Biochemist: The target is a VOC domain-containing protein.

Target sequence: MSQVQENAGGIRSENCQAITPHLVCAGAADAIDFYKKAFGAEEEMRLVGANGKLMHAAVRVGNARFMLVDELPEWGSSSPITLGGSPVTIHLYVADVDAFVERAVKAGAILRMPVEDMFWGDRYGIIEDPFGHKWSVATHKRDMSEREIKEAMKKFMPSSDHAS

Starting minibinder sequence: GLSPAQVEEAIISMGGQMRLFLLNAKTEKIDSAYEKLKENFLAAIEGYFSEENRQRLIRVLEETREEVKEEKQ

Modelled complex:
Amino acid sequence: MSQVQENAGGIRSENCQAITPHLVCAGAADAIDFYKKAFGAEEEMRLVGANGKLMHAAVRVGNARFMLVDELPEWGSSSPITLGGSPVTIHLYVADVDAFVERAVKAGAILRMPVEDMFWGDRYGIIEDPFGHKWSVATHKRDMSEREIKEAMKKFMPSSDHAS
Amino acid sequence: GLSPAQVEEAIISMGGQMRLFLLNAKTEKIDSAYEKLKENFLAAIEGYFSEENRQRLIRVLEETREEVKEEKQ
Repeated sequence: MSQVQENAGGIRSENCQAITPHLVCAGAADAIDFYKKAFGAEEEMRLVGANGKLMHAAVRVGNARFMLVDELPEWGSSSPITLGGSPVTIHLYVADVDAFVERAVKAGAILRMPVEDMFWGDRYGIIEDPFGHKWSVATHKRDMSEREIKEAMKKFMPSSDHAS
Repeated sequence: GLSPAQVEEAIISMGGQMRLFLLNAKTEKIDSAYEKLKENFLAAIEGYFSEENRQRLIRVLEETREEVKEEKQ
């Protein structure tokens, strides 16, 4: 295998996804243990520095992957725990969101939004992991056209211009 | 060992971390901050990077230091 395989007959690596989350964690090694237990994650690599911190790590959940590092707050790399929150929610499609969320909560995640059928055809919920990262998790239940979604949305969120 | 894609990913990650680290350091502390984090990165890749890839990382880290010094002038 060659890192330039595409240009000289090279191959794009499966690790070269267009978007790969890069999570900063207070205790990235413990976070990997959580993701293995909660998400069924497979650890792909970890590189541990002289300070005992993870300088780089990567895990796989289903067909997706994300990277992790330990926080270094004095140097501007802060976890959601240190910052007091995160503005990002990472969306994850899974085969069975009920089972996935149940397992994640049993492993220590906090349920932030109960799993429900949504008007756009997904079954969907939101959890927060013990490291302060937020995950919206869904199972795709049915394909819906744009028209069907607009009609379903009207039933859940009626327009105020119904006055006539 | 690491695949070429995993090596590239790690180099990009460590380079980005170095940049953030040095941007938050006081200007007079940039070189000492650099050496401190570089030591941790080189320890982390021990046994995983070839010598060629180790030197690639070092070049990225050194270029990062020079870029930050120039930006902070």

Structural biologist: All structures and binding effects here are computed rather than measured, so they may be mistaken.

Biochemist: What do the binder substitutions Q17N and A44G do in the first trial?

Structural biologist: Predicted binding is reduced. On binder helix 1, Q17 hydrogen-bonds to the backbone of target M55, which the shorter asparagine hardly reaches. On helix 2, A44 nestles against target L47, V48 and M55, and glycine gives up most of that contact. Either loss could matter, and the starting design remains the current lead.

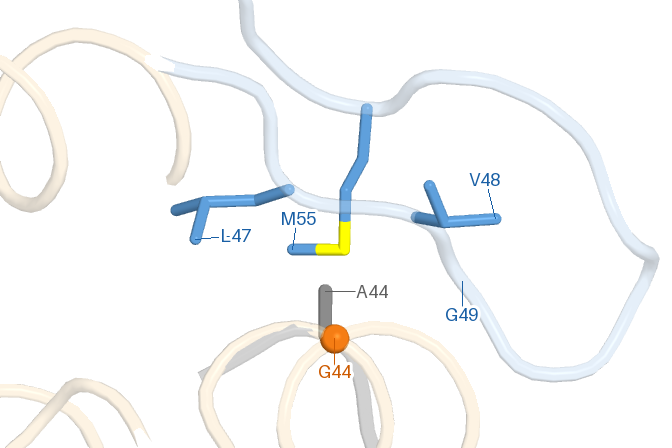
A44G beside target L47, V48, G49 and M55, with the old side chain gray, the new residue orange and target residues blue. Throughout, dashed lines are the polar contacts of just the one model drawn; the discussion ignores those that don't recur across predictions.

Biochemist: What about E8K with Q17I?

Structural biologist: The pair underperforms in silico. Position 8 has no lasting target contact with either charge. Isoleucine's side chain cannot hydrogen-bond to target M55, which is the likelier cause.

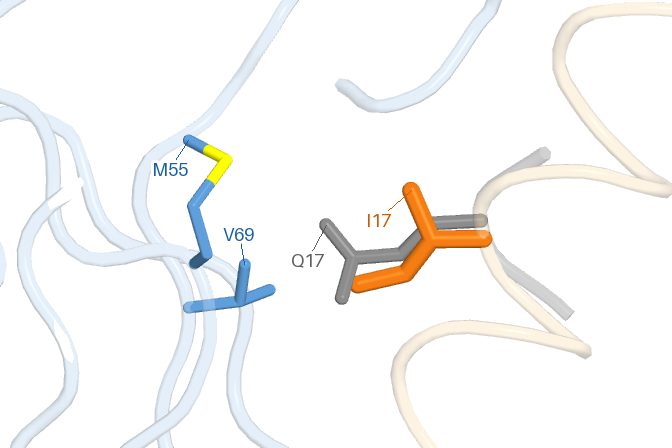
Q17I beside target M55 and V69.

Biochemist: And P4S with Q6V, early in helix 1?

Structural biologist: That is a large predicted loss. In the current lead, P4 makes no steady contact, while Q6 rests on target M45. The variant cannot be placed reliably on the target, so there are no new contacts to explain the drop.

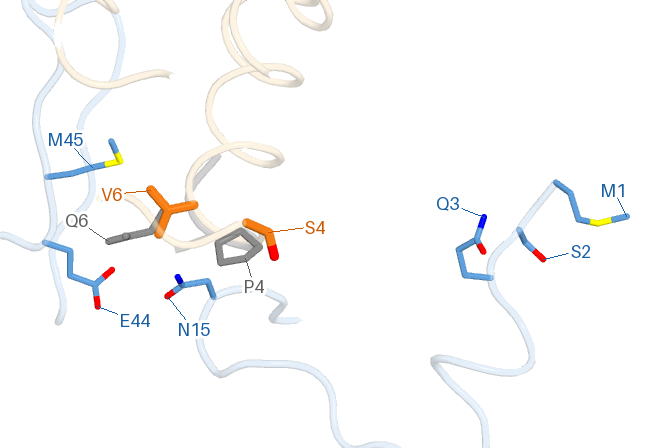
Q6V and P4S with target residues including N15, E44 and M45.

Biochemist: How do L2W and F41W fare?

Structural biologist: The modelled interface deteriorates. In the binder's opening loop, W2 extends its contact from target M45 to R46 and L47, while W41 on helix 2 stays against target M55. However, binder N40 loses its hydrogen bonds to the backbone of target A50 and N51, which may outweigh the added packing.

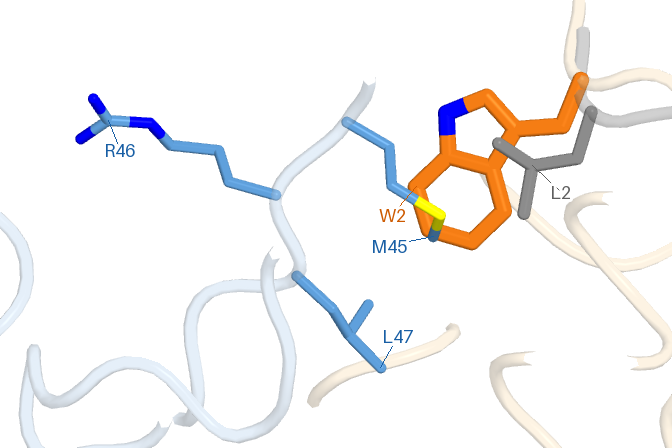
L2W beside target M45, R46 and L47.

Biochemist: What does A10V do alone?

Structural biologist: It is expected to enhance affinity. Alanine on helix 1 touches target H56, and valine also reaches target L47, apparently filling a small hydrophobic space. Although binder M14 loses its packing against L47, this variant becomes the current lead.

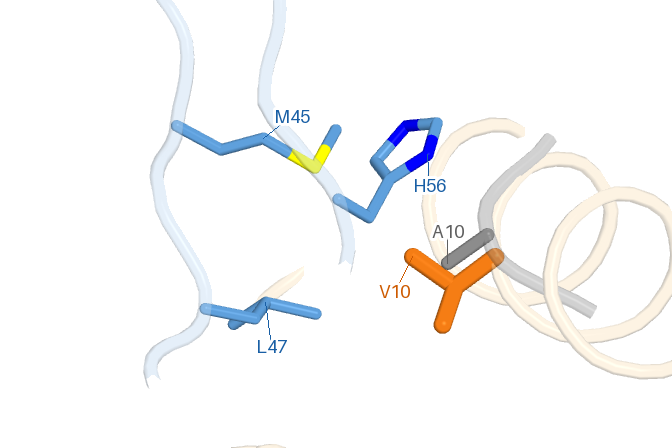
A10V beside target M45, L47 and H56.

Biochemist: What happens with A5R and A44I?

Structural biologist: Predicted binding is sharply reduced, with no dependable bound arrangement. A5 only grazes target N15, but A44 fits closely against target L47, V48 and M55. Isoleucine may be too bulky there, though the trial does not separate the substitutions.

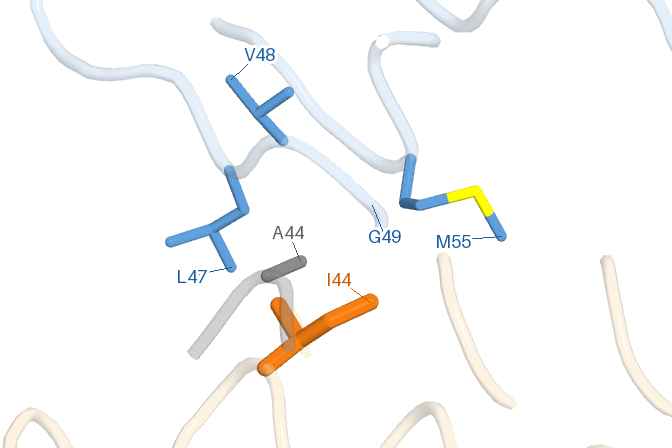
A44I beside target L47, V48, G49 and M55.

Biochemist: And F21V, on helix 1?

Structural biologist: Predicted binding is essentially unchanged. Valine lies against target W75 as phenylalanine does, suggesting that this contact needs no aromatic ring. The current lead keeps F21.

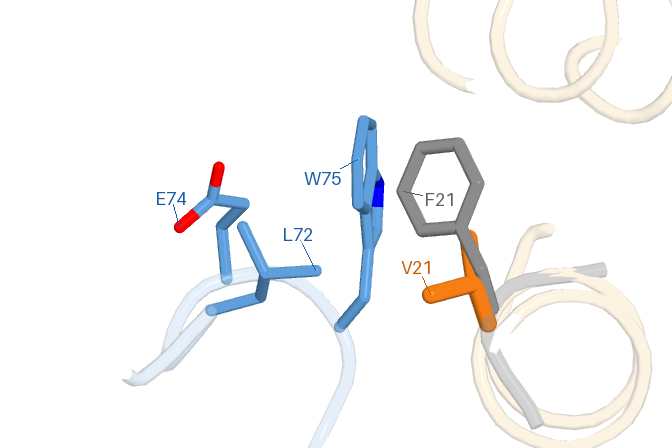
F21V beside target L72, E74 and W75.

Biochemist: How about E9L with V10W?

Structural biologist: They are expected to reduce affinity greatly. E9 forms a salt bridge with target R65 and a hydrogen bond to target H56, and leucine can make neither. Tryptophan may also overfill valine's space by target L47 and H56. Both ideas are tentative, since the variant's placement is uncertain.

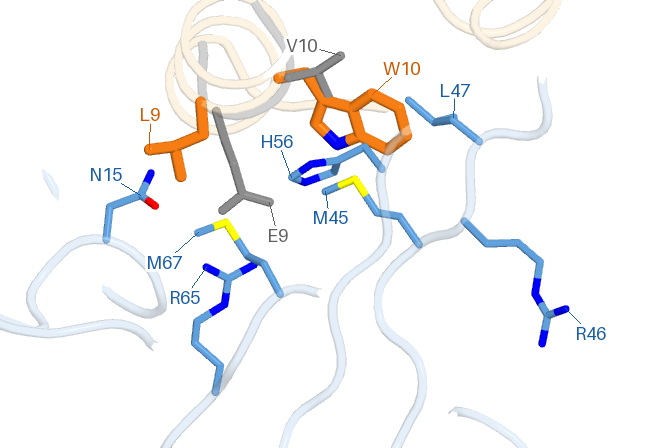
E9L and V10W laid onto the earlier design's pose, near target L47, H56, R65 and M67.

Biochemist: What does E9D give?

Structural biologist: A predicted loss. Aspartate keeps the salt bridge to target R65 but loses the hydrogen bond to target H56 and the packing against H56 and M67. Glutamate's extra methylene seems to provide reach that charge alone cannot replace.

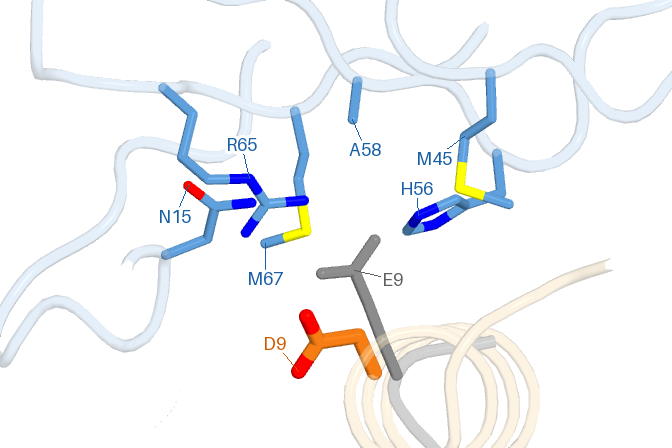
E9D beside target H56, R65 and M67.

Biochemist: And Q17I by itself?

Structural biologist: It underperforms the current lead in silico. Isoleucine gains contact with target V69 but sacrifices the hydrogen bond to the target's M55 backbone. Hydrophobic contact appears to be a poor exchange for that polar link.

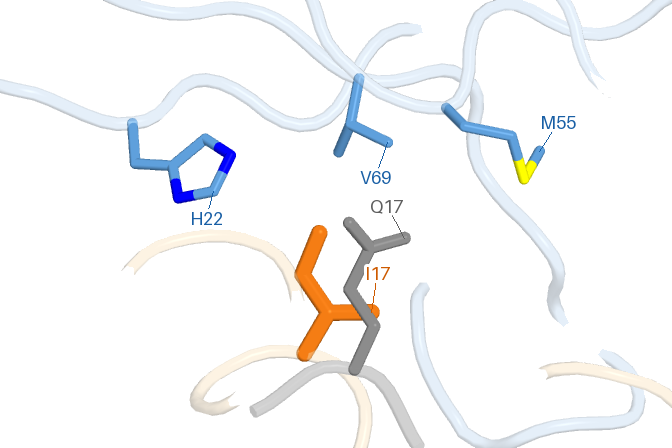
Q17I beside target H22, M55 and V69.

Biochemist: What comes of A5L with M14R, both on helix 1?

Structural biologist: The modelled interface deteriorates markedly. L5 brushes target R12 and S13 instead of N15. Where M14 only skims the target, R14 lies against target M55 and hydrogen-bonds to its backbone. But the binder shifts, and its Q17 and N40 lose their bonds to target M55 and N51, respectively. Arginine may be displacing Q17.

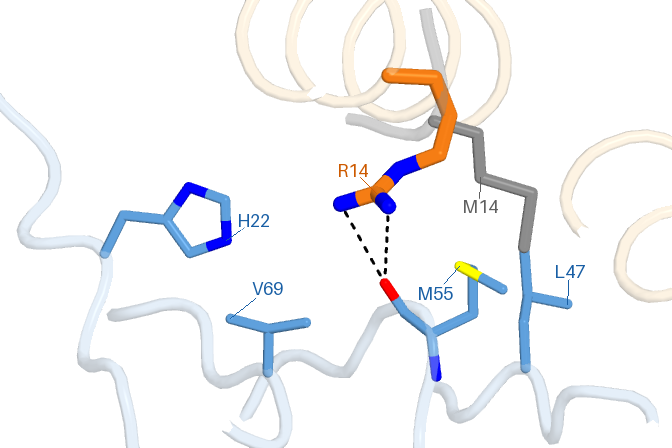
M14R beside target H22, L47, M55 and V69.

Biochemist: What if E9D comes with F21Y?

Structural biologist: The predicted loss is large. D9 again retains only the salt bridge to target R65, while Y21 keeps the contact with target W75. Since E9D alone costs less, tyrosine seems to add a penalty that the contacts do not explain.

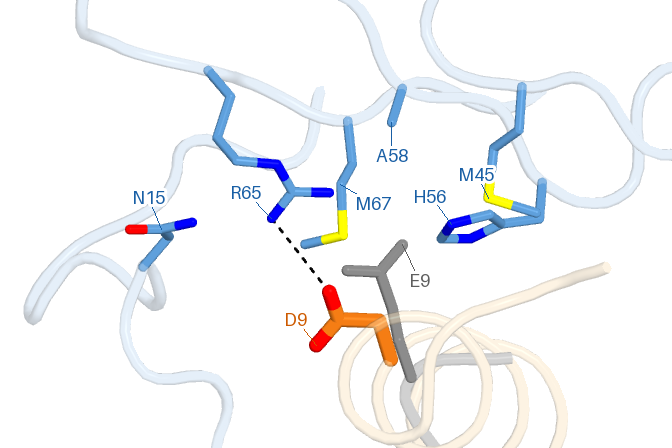
E9D with target M45, H56, R65 and M67.

Biochemist: How do A33T and K36E do on helix 2?

Structural biologist: Predicted binding is improved. Neither original residue holds a target contact, whereas T33 and E36 both meet target W75, as does binder N24. Binder F21 also adds target L72 and S77. Enclosing the large indole of W75 more fully may explain the gain, and both substitutions enter the current lead with the credit shared.

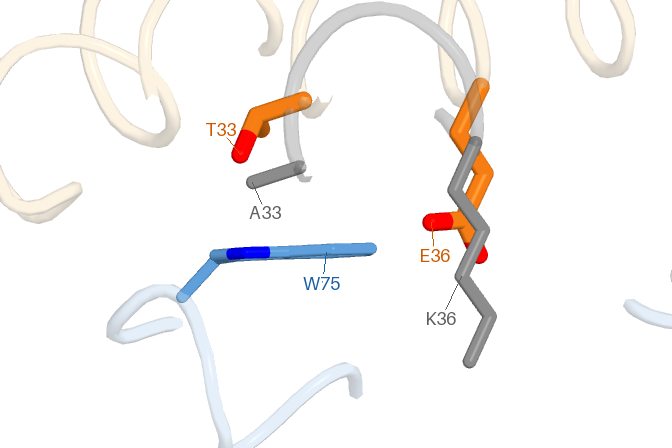
K36E and A33T beside target W75.

Biochemist: What about N40W with F41V?

Structural biologist: This variant underperforms badly in silico. W40 still touches target N51 but lacks asparagine's hydrogen bonds to the backbone of target A50 and N51, and the smaller V41 largely lets go of target M55. Together they probably loosen the hold of helix 2.

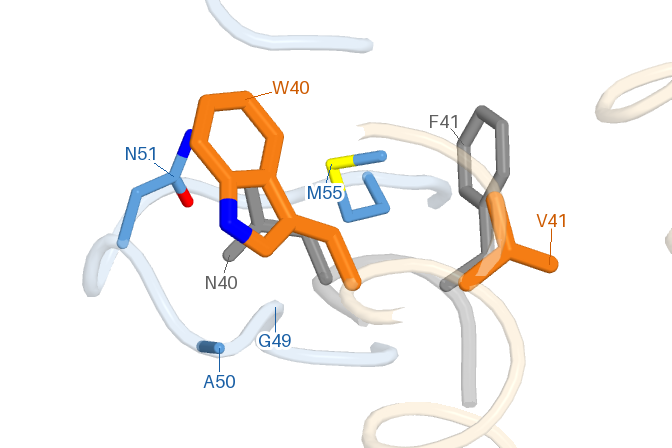
N40W and F41V beside target G49, A50, N51 and M55.

Biochemist: And I12A with F21A?

Structural biologist: That brings a predicted gain, and both join the current lead. Position 12 on helix 1 has no stable target contact before or after. A21 keeps target W75 while giving up L72 and S77, and binder L20 now settles against target G76 and S77. A smaller residue may let that loop fit better, but an indirect effect of I12A is also possible.

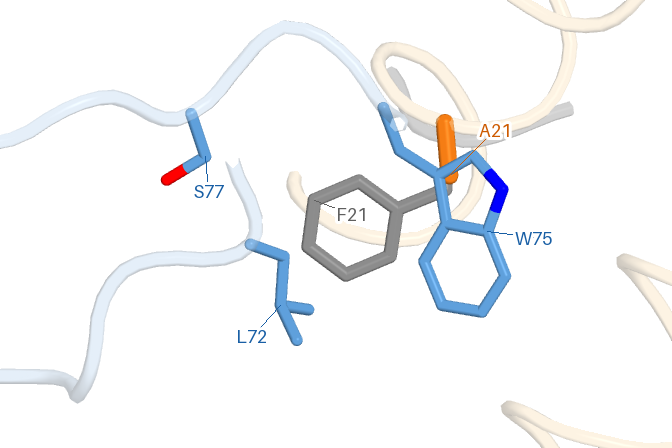
F21A beside target L72, W75 and S77.

Biochemist: What do Q6L and A21W do?

Structural biologist: Predicted binding is greatly reduced. L6 retains the contact with target M45, and W21 reaches target L72 as well as W75. Yet binder E36 comes away from target W75, and binder N40 from target M55. Crowding by the new ring is plausible, though losing the polar Q6 could contribute.

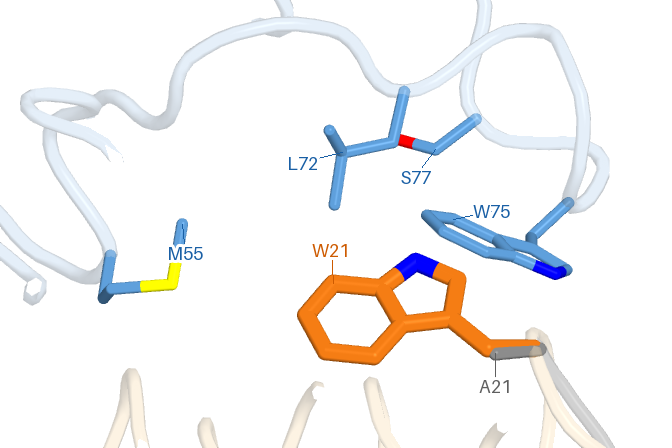
A21W beside target M55, L72, W75 and S77.

Biochemist: How does N40L with A44L turn out?

Structural biologist: It is a steep predicted loss, with no trustworthy placement of the binder. Leucine cannot reproduce N40's hydrogen bonds to target A50 and N51, and it probably overfills A44's niche against target L47, V48 and M55.

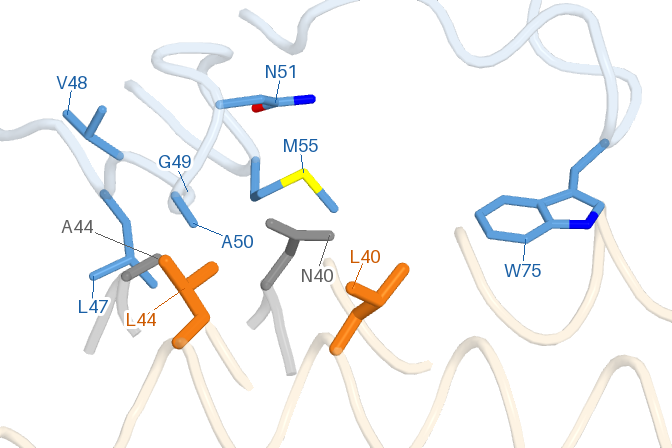
A44L and N40L with target residues including L47, V48, A50, N51 and M55.

Biochemist: And N40H with A44Y?

Structural biologist: The modelled interface deteriorates severely. H40 leaves target A50 and N51 for W75. Y44 hydrogen-bonds to target N51 and touches G49 and M55, but loses L47 and V48. Binder V10, N24 and T33 also lose contacts, suggesting that the larger side chains disturb both helices.

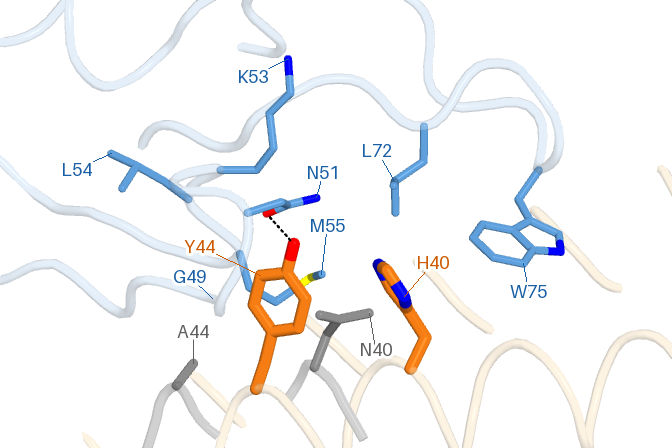
A44Y and N40H beside target G49, N51, M55 and W75.

Biochemist: What about E9F with A21I?

Structural biologist: The pair is expected to reduce affinity substantially. F9 rests on target E14, abandoning glutamate's links to target H56, R65 and M67. I21 keeps target W75, but binder L20 and N24 lose their packing on that loop. Both substitutions may contribute.

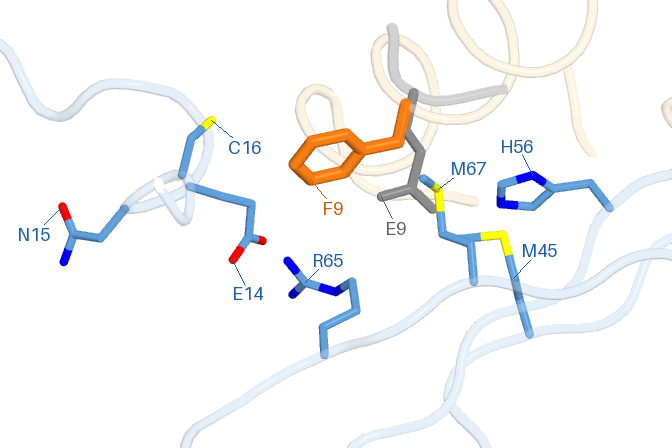
E9F beside target E14, H56, R65 and M67.

Biochemist: Which design is best overall?

Structural biologist: The one carrying A10V, I12A, F21A, A33T and K36E. It far outperforms the start in silico, and its interface is modelled with confidence.

Final sequence: GLSPAQVEEVIASMGGQMRLALLNAKTEKIDSTYEELKENFLAAIEGYFSEENRQRLIRVLEETREEVKEEKQ

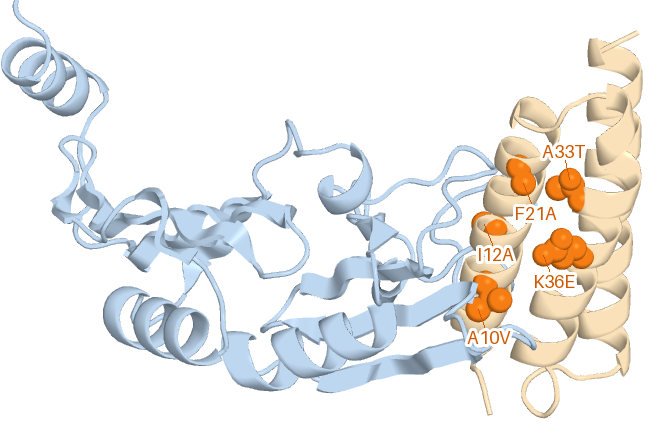
The final complex, with the target pale blue, the binder pale orange and side chains that differ from the start as orange spheres.

Biochemist: So what does this target want from a binder?

Structural biologist: The predictions favor polar side chains with suitable reach: glutamate at 9 for target H56 and R65, glutamine at 17 for the target's M55 backbone, and asparagine at 40 for its A50 and N51 backbone. Binder S13 also hydrogen-bonds to target H56, though no trial varies it.

Around these, they favor closely fitted packing: valine at 10 against target M45, L47 and H56, phenylalanine at 41 on target M55, and alanine at 44 beside target L47 and V48. Target W75 appears best surrounded by binder A21, N24, T33, E36 and L37, with L20 on the same target loop.

They disfavor shortening E9 or trading hydrogen bonds for hydrophobic contact. On the less certain evidence of paired substitutions, they also argue against tryptophan at 10, tyrosine or tryptophan at 21, and either glycine or a bulky side chain at 44.